# Sequence changes in a nanobody designed against stress-induced protein

The target is stress-induced protein.

Target sequence: MVGEQLETMDELLKLQAHLEKYQQIEMNEKDTCDKKELHFIRQEIYRTEVALKMLHEKFEEQTNSVIQSFATEKMISNLG

Starting nanobody, numbered sequentially along the chain: QVQLQESGGGLVQAGGSLRLSCAASGTIAGAILTGWYRQAPGKERELVAGILYPGHTFYADSVKGRFTISRDNAKNTVYLQMNSLKPEDTAVYYCAVETESPYSPYDYYYYWGQGTQVTVSS

Co-folded model of the target and the binder:
């Protein structure tokens, strides 16, 4: 569970760097790209934004699961 | 899965030229971004030239007009022609390829070469 949370954090950092890279490319190249190329860049930005939102929600769920496992362990140790 | 091997680096006088090559072990034609990065001692790695799918080339301001990126899809090879070299171009140059994951829309595969040293003497 904690290992999965750390992996998700690493994925979030990689996606954020990916988003920032493509935002910079769009800003620098918007006047030299043709319509198809610019559409591709903007589509990549949008897709990455959606993926970041989904992954952030996954991280929140994993955080809650870790909290619950600590609560469960405390409960089990009090029974013994 | 994709292995990248750079070649063509070396020592050159200011004003000189070098041509870097990056051989890929598999097809790179469908890559999202194929590019050259460089890293000088004590500096962050920076993207200096790239090819965006399906073929748009772009350059950092510091190399625009002096460097030219190209790709030969039949040979799975990417080139960086570097002209009018300056001492500030001294760095390790890395070839990189970025591909979309077939398993997840929010995951990307990043492949890096081991780098080739370029040294420009004044």
């Amino acid at each position: 569970m904690v290992g999965e949370q750390l992996e998700t954090m690493d994925e979030l950092l990689k996606l954020q760097a990916h988003l920032e890279k493509y935002q910079q490319i769009e800003m620098n190249e918007k006047d030299t790209c043709d319509k198809k190329e610019l559409h591709f860049i903007r589509q990549e930005i949008y897709r990455t934004e959606v993926a970041l939102k989904m992954l952030h929600e996954k991280f929140e769920e994993q955080t809650n699961s870790v909290i619950q496992s600590f609560a469960t362990e405390k409960m089990i140790s009090n029974l013994g | 899965q994709v292995q990248l091997q750079e070649s063509g680096g070396g020592l050159v006088q200011a004003g000189g030229s070098l041509r870097l090559s990056c051989a890929a072990s598999g097809t790179i034609a469908g890559a999202i971004l194929t590019g050259w990065y460089r890293q000088a001692p004590g500096k962050e790695r920076e993207l200096v030239a790239g090819i965006l799918y399906p073929g748009h080339t772009f350059y950092a301001d510091s190399v625009k007009g002096r460097f030219t990126i190209s790709r030969d899809n039949a040979k799975n090879t990417v080139y960086l022609q570097m002209n009018s070299l300056k001492p500030e171009d001294t760095a390790v140059y890395y070839c990189a390829v970025e591909t979309e994951s077939p398993y997840s829309p929010y995951d990307y595969y990043y492949y890096w070469g081991q780098g080739t040293q370029v040294t420009v003497s004044s």

All structures and outcomes are computed, with each change judged by how a structure prediction model scores the interface, and none is measured.

## 1. L52M

Leu52, in the binder's CDR2, lies against target Tyr22 and Ile41. With L52M, the modelled interface is essentially unchanged, and the starting design remains the parent. Met52 keeps Ile41 and trades Tyr22 for Ile25 and Phe40, while binder His56 settles against target Glu29. This hydrophobic patch appears to accept either aliphatic side chain.

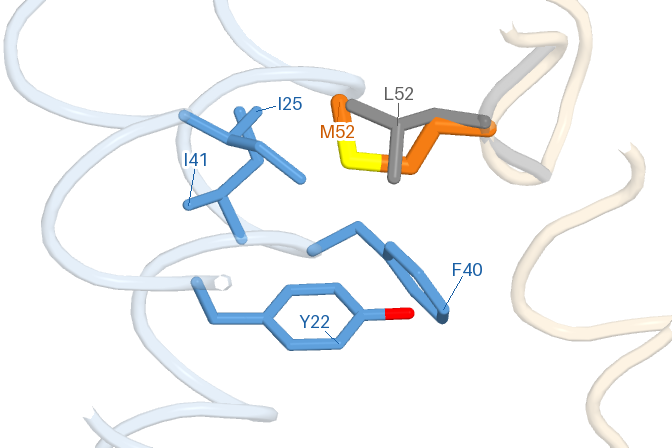
L52M beside target Tyr22, Ile25, Phe40 and Ile41, with the old side chain gray, the new one orange and target residues blue. In every panel, a dashed line is a polar contact in that particular model; only those that persist from model to model count as bonds in the text.

## 2. P54G and E100R

Binder Pro54 in CDR2 has no stable contact with the target, and Glu100 in CDR3 forms a salt bridge with target Arg47. Predicted binding is stronger with P54G and E100R, and this mutant becomes the parent.

Arg100 pairs with target Glu44, although it lies near the like-charged Arg47. The backbones of Gly54 and binder Gly55 now hydrogen-bond to target Glu37. Binder His56 loses a hydrogen bond to that glutamate, and Leu52 leaves target Tyr22. Glycine may help by freeing the loop and supplying the backbone NH that proline lacks, but this mutant cannot separate its contribution from that of the charge reversal.

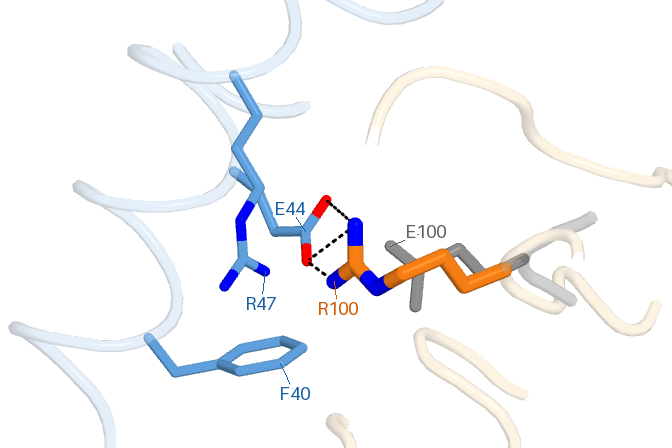
E100R with target Phe40, Glu44 and Arg47.

## 3. Y106I

In the binder's CDR3, Tyr106 covers target Arg47, Val50, Ala51 and Met54. Y106I scores about level with the parent and is not kept. Ile106 reaches only Ala51, so the broader coverage of the ring seems to add little at this end of the site.

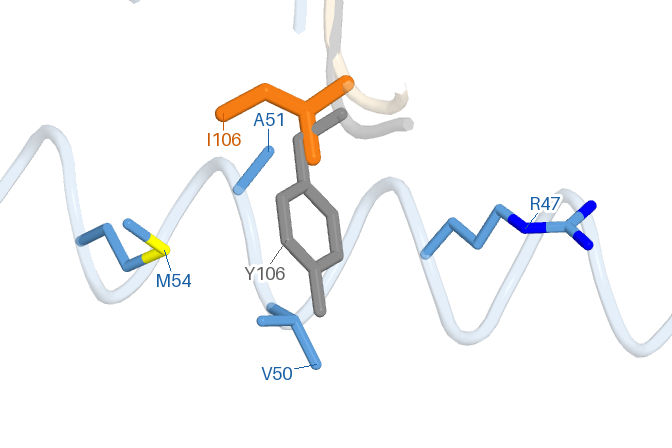
Y106I with target Arg47, Val50, Ala51 and Met54.

## 4. Y53V, R100Q and Y110N

Binder Tyr53 in CDR2 rests on target Phe40. In CDR3, Arg100 pairs with target Glu44 and Tyr110 hydrogen-bonds to target His18. Together, Y53V, R100Q and Y110N leave predicted binding much as it was, and the parent stands.

Val53 still meets Phe40, Gln100 only grazes target Arg47, and Asn110 has no persistent contact. Both polar interactions can apparently be spared in this combination, though a gain at one position could mask a loss at another.

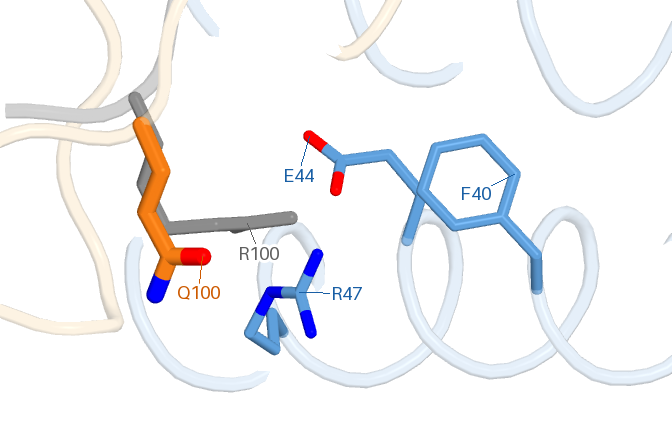
R100Q with target Phe40, Glu44 and Arg47.

## 5. I32S and R100D

I32S replaces a binder CDR1 residue that touches target Tyr22, Phe40 and Glu44, and R100D replaces the partner of Glu44. The mutant is neither superior nor inferior by the score, so neither change is adopted.

Ser32 only brushes the three residues that isoleucine touched. Asp100 forms a salt bridge with target Arg47 but brings negative charge close to Glu44. The contacts do not explain why the thinner packing carries no net cost.

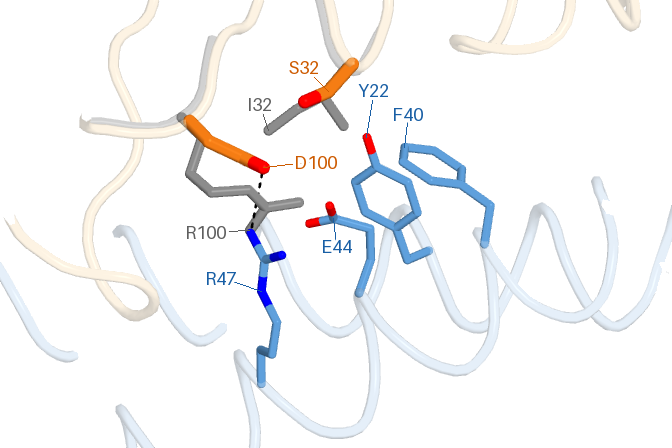
I32S and R100D with target Tyr22, Phe40, Glu44 and Arg47.

## 6. E98L and Y110S

Glu98, in the binder's CDR3, forms a salt bridge with target Lys21, hydrogen-bonds to target His18 and Tyr22, and lies against the His18 ring. Binder Tyr110 also hydrogen-bonds to His18. With E98L and Y110S, the modelled interface deteriorates sharply, and the parent is retained.

The model cannot place this mutant reliably, so its contacts are unknown. Mutant 4 tolerated the loss of Tyr110, which casts suspicion on position 98, where leucine can neither balance a lysine's charge nor accept hydrogen bonds.

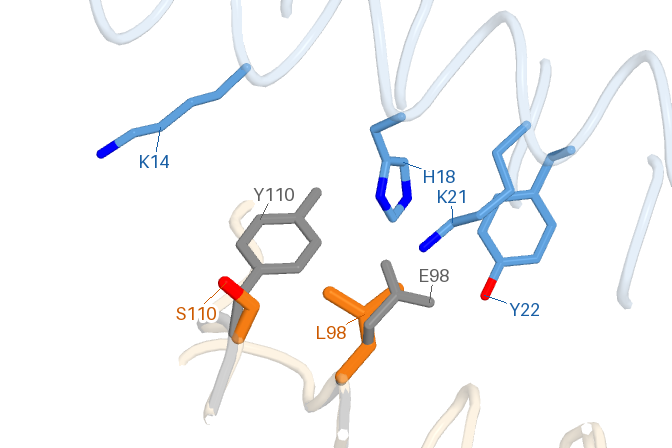
E98L and Y110S laid onto the parent's pose, with target Lys14, His18, Lys21 and Tyr22.

## 7. L52Y, E98V and R100Y

This mutant combines L52Y, E98V and R100Y. In the parent, Leu52 touches target Ile41, Glu98 engages target His18, Lys21 and Tyr22, and Arg100 pairs with target Glu44. Predicted binding is far weaker, and the changes are discarded.

No dependable binding mode emerges. Removing two salt bridges is a plausible cause, and tyrosine may also crowd position 52, but the three effects cannot be separated.

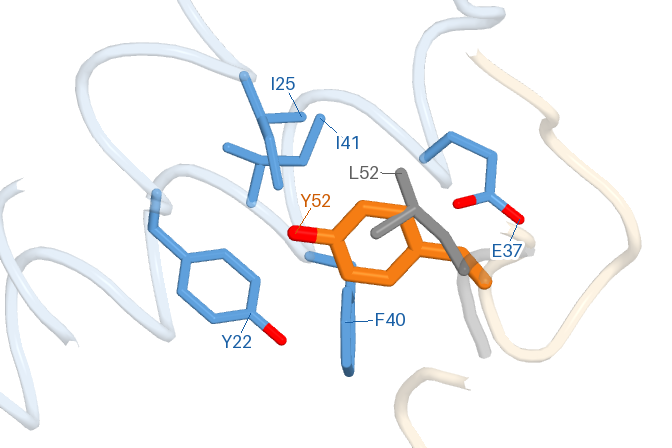
L52Y laid onto the parent's pose, with target Tyr22, Ile25, Glu37, Phe40 and Ile41.

## 8. L33F and E98W

Binder Leu33 in CDR1 lies along target Lys21, the same residue that pairs with binder Glu98. L33F and E98W make both positions aromatic. The mutant scores far below the parent and is set aside.

Its position on the target is uncertain. Two bulky rings may overfill the space around Lys21 while leaving its charge without the carboxylate partner.

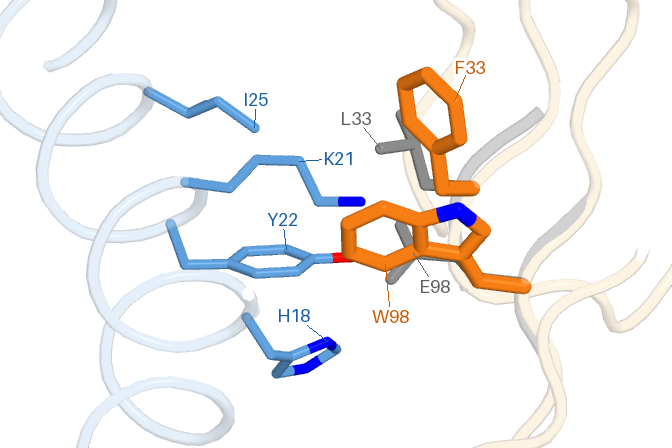
L33F and E98W laid onto the parent's pose, with target His18, Lys21, Tyr22 and Ile25.

## 9. I32M, E98G and R100M

I32M alters the binder's contact with target Tyr22, Phe40 and Glu44. E98G removes the side chain facing target His18, Lys21 and Tyr22, and R100M removes the charge paired with Glu44. The combination is predicted to weaken binding greatly and is not carried forward.

Again the model settles on no trustworthy arrangement. Glycine adds no bulk, so crowding at position 98 cannot account for all of mutants 6 to 9. Loss of the Glu98 carboxylate is their common feature and the likeliest cause, although it is never tested alone.

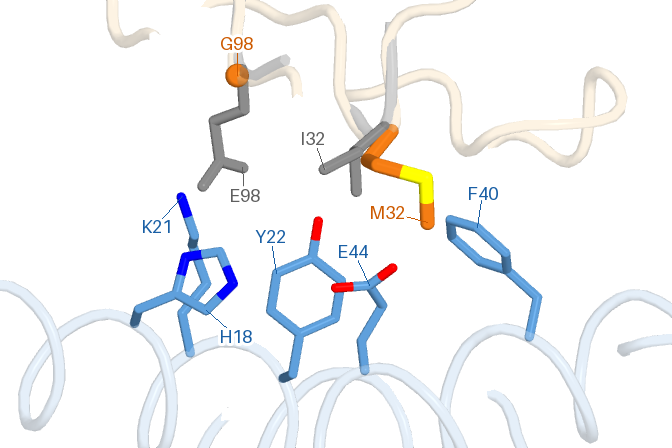
I32M and E98G laid onto the parent's pose, with target His18, Lys21, Tyr22, Phe40 and Glu44.

## 10. R100D

Here R100D is made alone, replacing the binder arginine that pairs with target Glu44 and sits near target Arg47. The mutant is inferior by the score, and Arg100 stays.

Asp100 bridges to Arg47 and lies near the like-charged Glu44, while binder Tyr106 loses its contact with Arg47. Pairing a long, basic side chain with Glu44 seems the better arrangement. The level result of mutant 5 suggests that I32S offsets this cost, for reasons the contacts do not reveal.

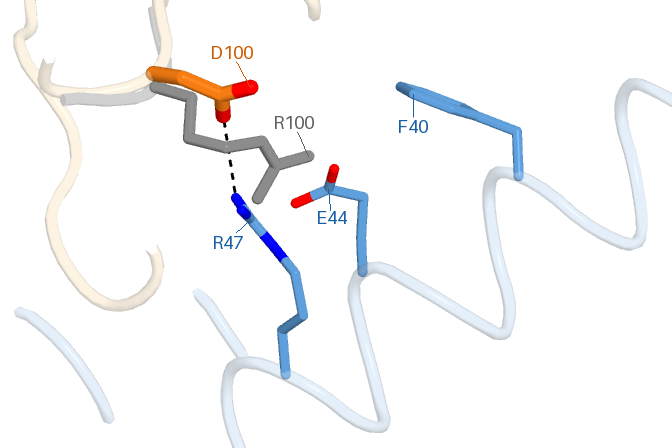
R100D with target Phe40, Glu44 and Arg47.

## 11. F58M and R100Q

Phe58, in the binder's CDR2, rests against target Ile25 and Glu29, and Arg100 pairs with target Glu44. When F58M and R100Q are combined, the modelled interface deteriorates, so the parent is kept.

Met58 touches the same two residues, and Gln100 makes only slight contact with target Arg47. The missing salt bridge or the missing ring could contribute. Because mutant 4 tolerated Gln100 alongside other changes, the loss cannot be assigned to it alone.

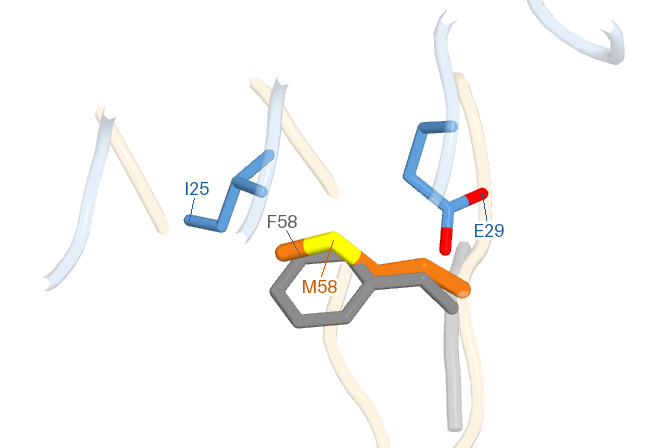
F58M with target Ile25 and Glu29.

## 12. F58I

F58I puts a branched aliphatic side chain in place of the binder ring that meets target Ile25 and Glu29. Predicted binding is about equal to that of the parent, which continues unchanged.

Ile58 preserves both contacts, suggesting that this position does not require an aromatic residue. Binder Leu33 leaves target Lys21 and Tyr110 loses its hydrogen bond to target His18, with no evident net penalty.

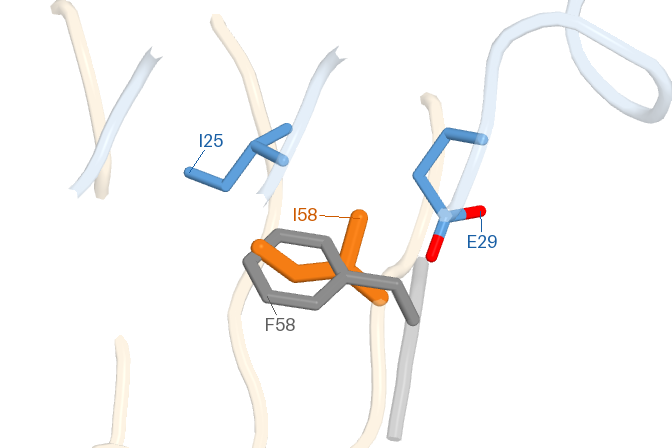
F58I with target Ile25 and Glu29.

## 13. Y53P, T99L and S104N

Of the binder residues replaced by Y53P, T99L and S104N, only Tyr53 has a steady contact, with target Phe40. Thr99 and Ser104 are both in CDR3. The mutant scores above the parent and replaces it, carrying all three changes forward.

Pro53 still meets Phe40, and Leu99 and Asn104 have no lasting target contacts. Binder Leu52 gains a contact with target Glu37, while Leu33 leaves target Lys21 and Tyr110 loses its bond to target His18. These shifts do not readily explain the gain. Loop shape may be involved, but no single change can be credited.

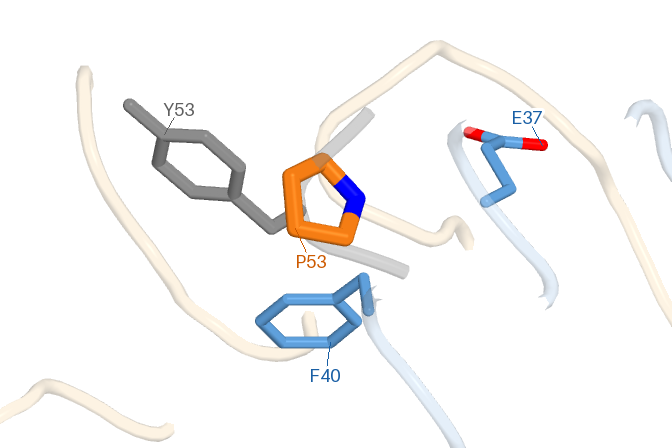
Y53P with target Glu37 and Phe40.

## 14. Y110E

In the current parent, binder Tyr110 hydrogen-bonds to target Lys21. Y110E is predicted to strengthen binding, and the mutant becomes the parent.

Glu110 itself has only marginal contact with Lys21. Binder Leu33 now lies against target Lys21 and Tyr22, and binder Tyr108 gains a hydrogen bond to target His18. Binder Glu98 loses its packing with Tyr22 but is no longer close to the like-charged target Glu44. The benefit may come from this resettling or from longer-range attraction to the lysine. Simply removing the ring seems a less likely explanation, since the Asn110 mutant showed no net gain.

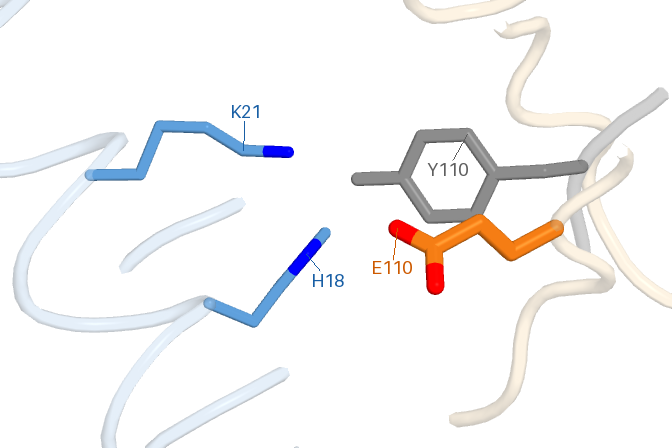
Y110E with target His18 and Lys21.

## 15. R100F

R100F substitutes an aromatic ring for the binder charge that pairs with target Glu44 and lies near target Arg47. The modelled interface deteriorates markedly, and the change is rejected.

Phe100 lies against Arg47, which also gains a hydrogen bond to the backbone of binder Pro105, yet these contacts do not compensate. The Glu44 salt bridge is lost, but mutant 4 managed without it, so a bulky nonpolar ring between two charged residues probably adds a penalty of its own.

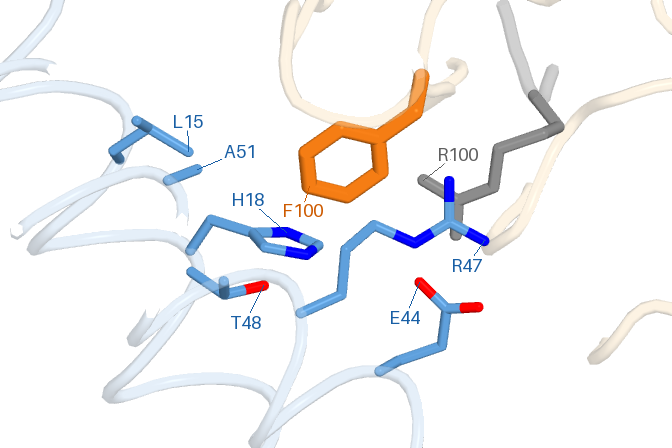
R100F with target Leu15, His18, Glu44, Arg47, Thr48 and Ala51.

## 16. A29F

Ala29, in the binder's CDR1, makes no consistent contact with the target. A29F has no appreciable effect on predicted binding and is not retained. Phe29 does not engage the target either, so the added hydrophobic surface presumably goes unused.

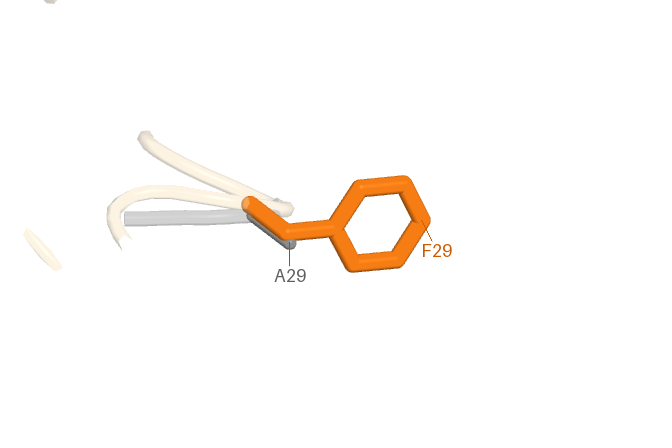
A29F, with no target residue close enough to be drawn.

## 17. P53R

Binder Pro53 lies against target Phe40. The P53R mutant scores on a par with the parent, which is kept.

Arg53 maintains the Phe40 contact. Binder Ile32 gains contacts with target Tyr22 and Glu44, and binder Glu98 with Tyr22, without a clear benefit. Tyrosine, valine, proline and arginine all reach Phe40 from this position, which suggests that the contact is undemanding.

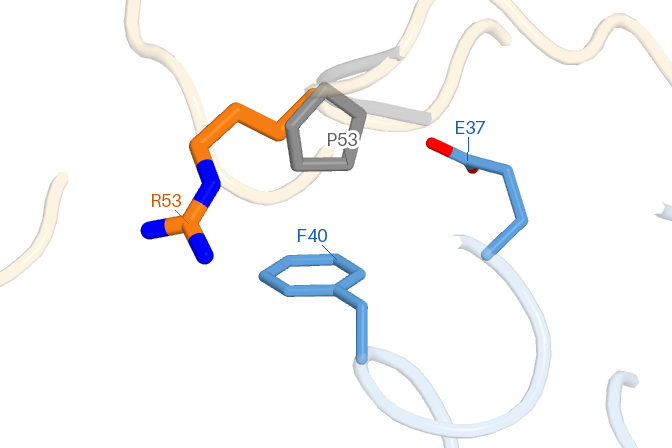
P53R with target Glu37 and Phe40.

## 18. G55K and Y108L

The backbone of binder Gly55 hydrogen-bonds to target Glu37, and Tyr108 in CDR3 both touches and hydrogen-bonds to target His18. With G55K and Y108L, predicted binding is weaker, and the parent stands.

Despite its opposite charge, Lys55 scarcely reaches Glu37. The backbone bonds from binder positions 54 and 55 to that glutamate disappear, as does its contact with binder Leu52. Leu108 still touches His18 but has no hydroxyl to bond with it. A disturbed CDR2 turn, the missing hydroxyl or both could account for the decline.

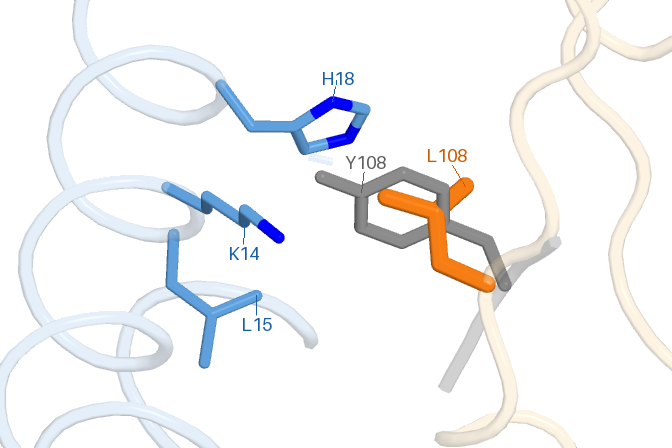
Y108L with target Lys14, Leu15 and His18.

## Final design and what the predictions favor

The best design is mutant 14, which carries Y53P, P54G, T99L, E100R, S104N and Y110E. It scores far above the starting nanobody, and its modelled interface is of moderate confidence.

Final sequence: QVQLQESGGGLVQAGGSLRLSCAASGTIAGAILTGWYRQAPGKERELVAGILPGGHTFYADSVKGRFTISRDNAKNTVYLQMNSLKPEDTAVYYCAVELRSPYNPYDYYEYWGQGTQVTVSS

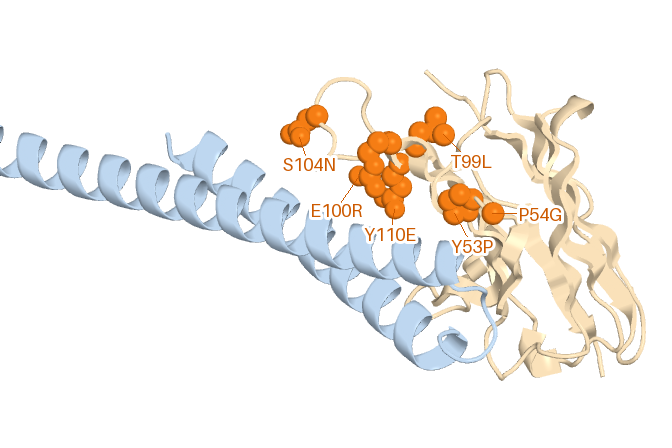
The final complex, with the target pale blue, the binder pale orange and the side chains that differ from the start as orange spheres.

The predictions favor well-placed polar partners for this largely helical site. Binder Glu98 appears central, pairing with target Lys21 and hydrogen-bonding to Tyr22. Around it, framework Tyr37 bonds to Lys21 and Tyr108 to target His18, while glutamate is preferred to tyrosine at position 110. Arginine is favored at binder position 100, facing target Glu44. In CDR2, Gly54, Gly55 and His56 offer backbone hydrogen bonds to target Glu37, and His56 also bonds to target Glu29.

The packing positions look more permissive. The modelled interface accepts leucine or methionine at binder position 52 against target Ile41, phenylalanine or isoleucine at 58 against Ile25, tyrosine or isoleucine at 106 near Ala51, and varied residues at 53 against Phe40. Added bulk at position 29 brings no predicted benefit.

The predictions argue against giving up the carboxylate at binder position 98, placing aspartate or especially phenylalanine at 100, and replacing Gly55 and Tyr108 together.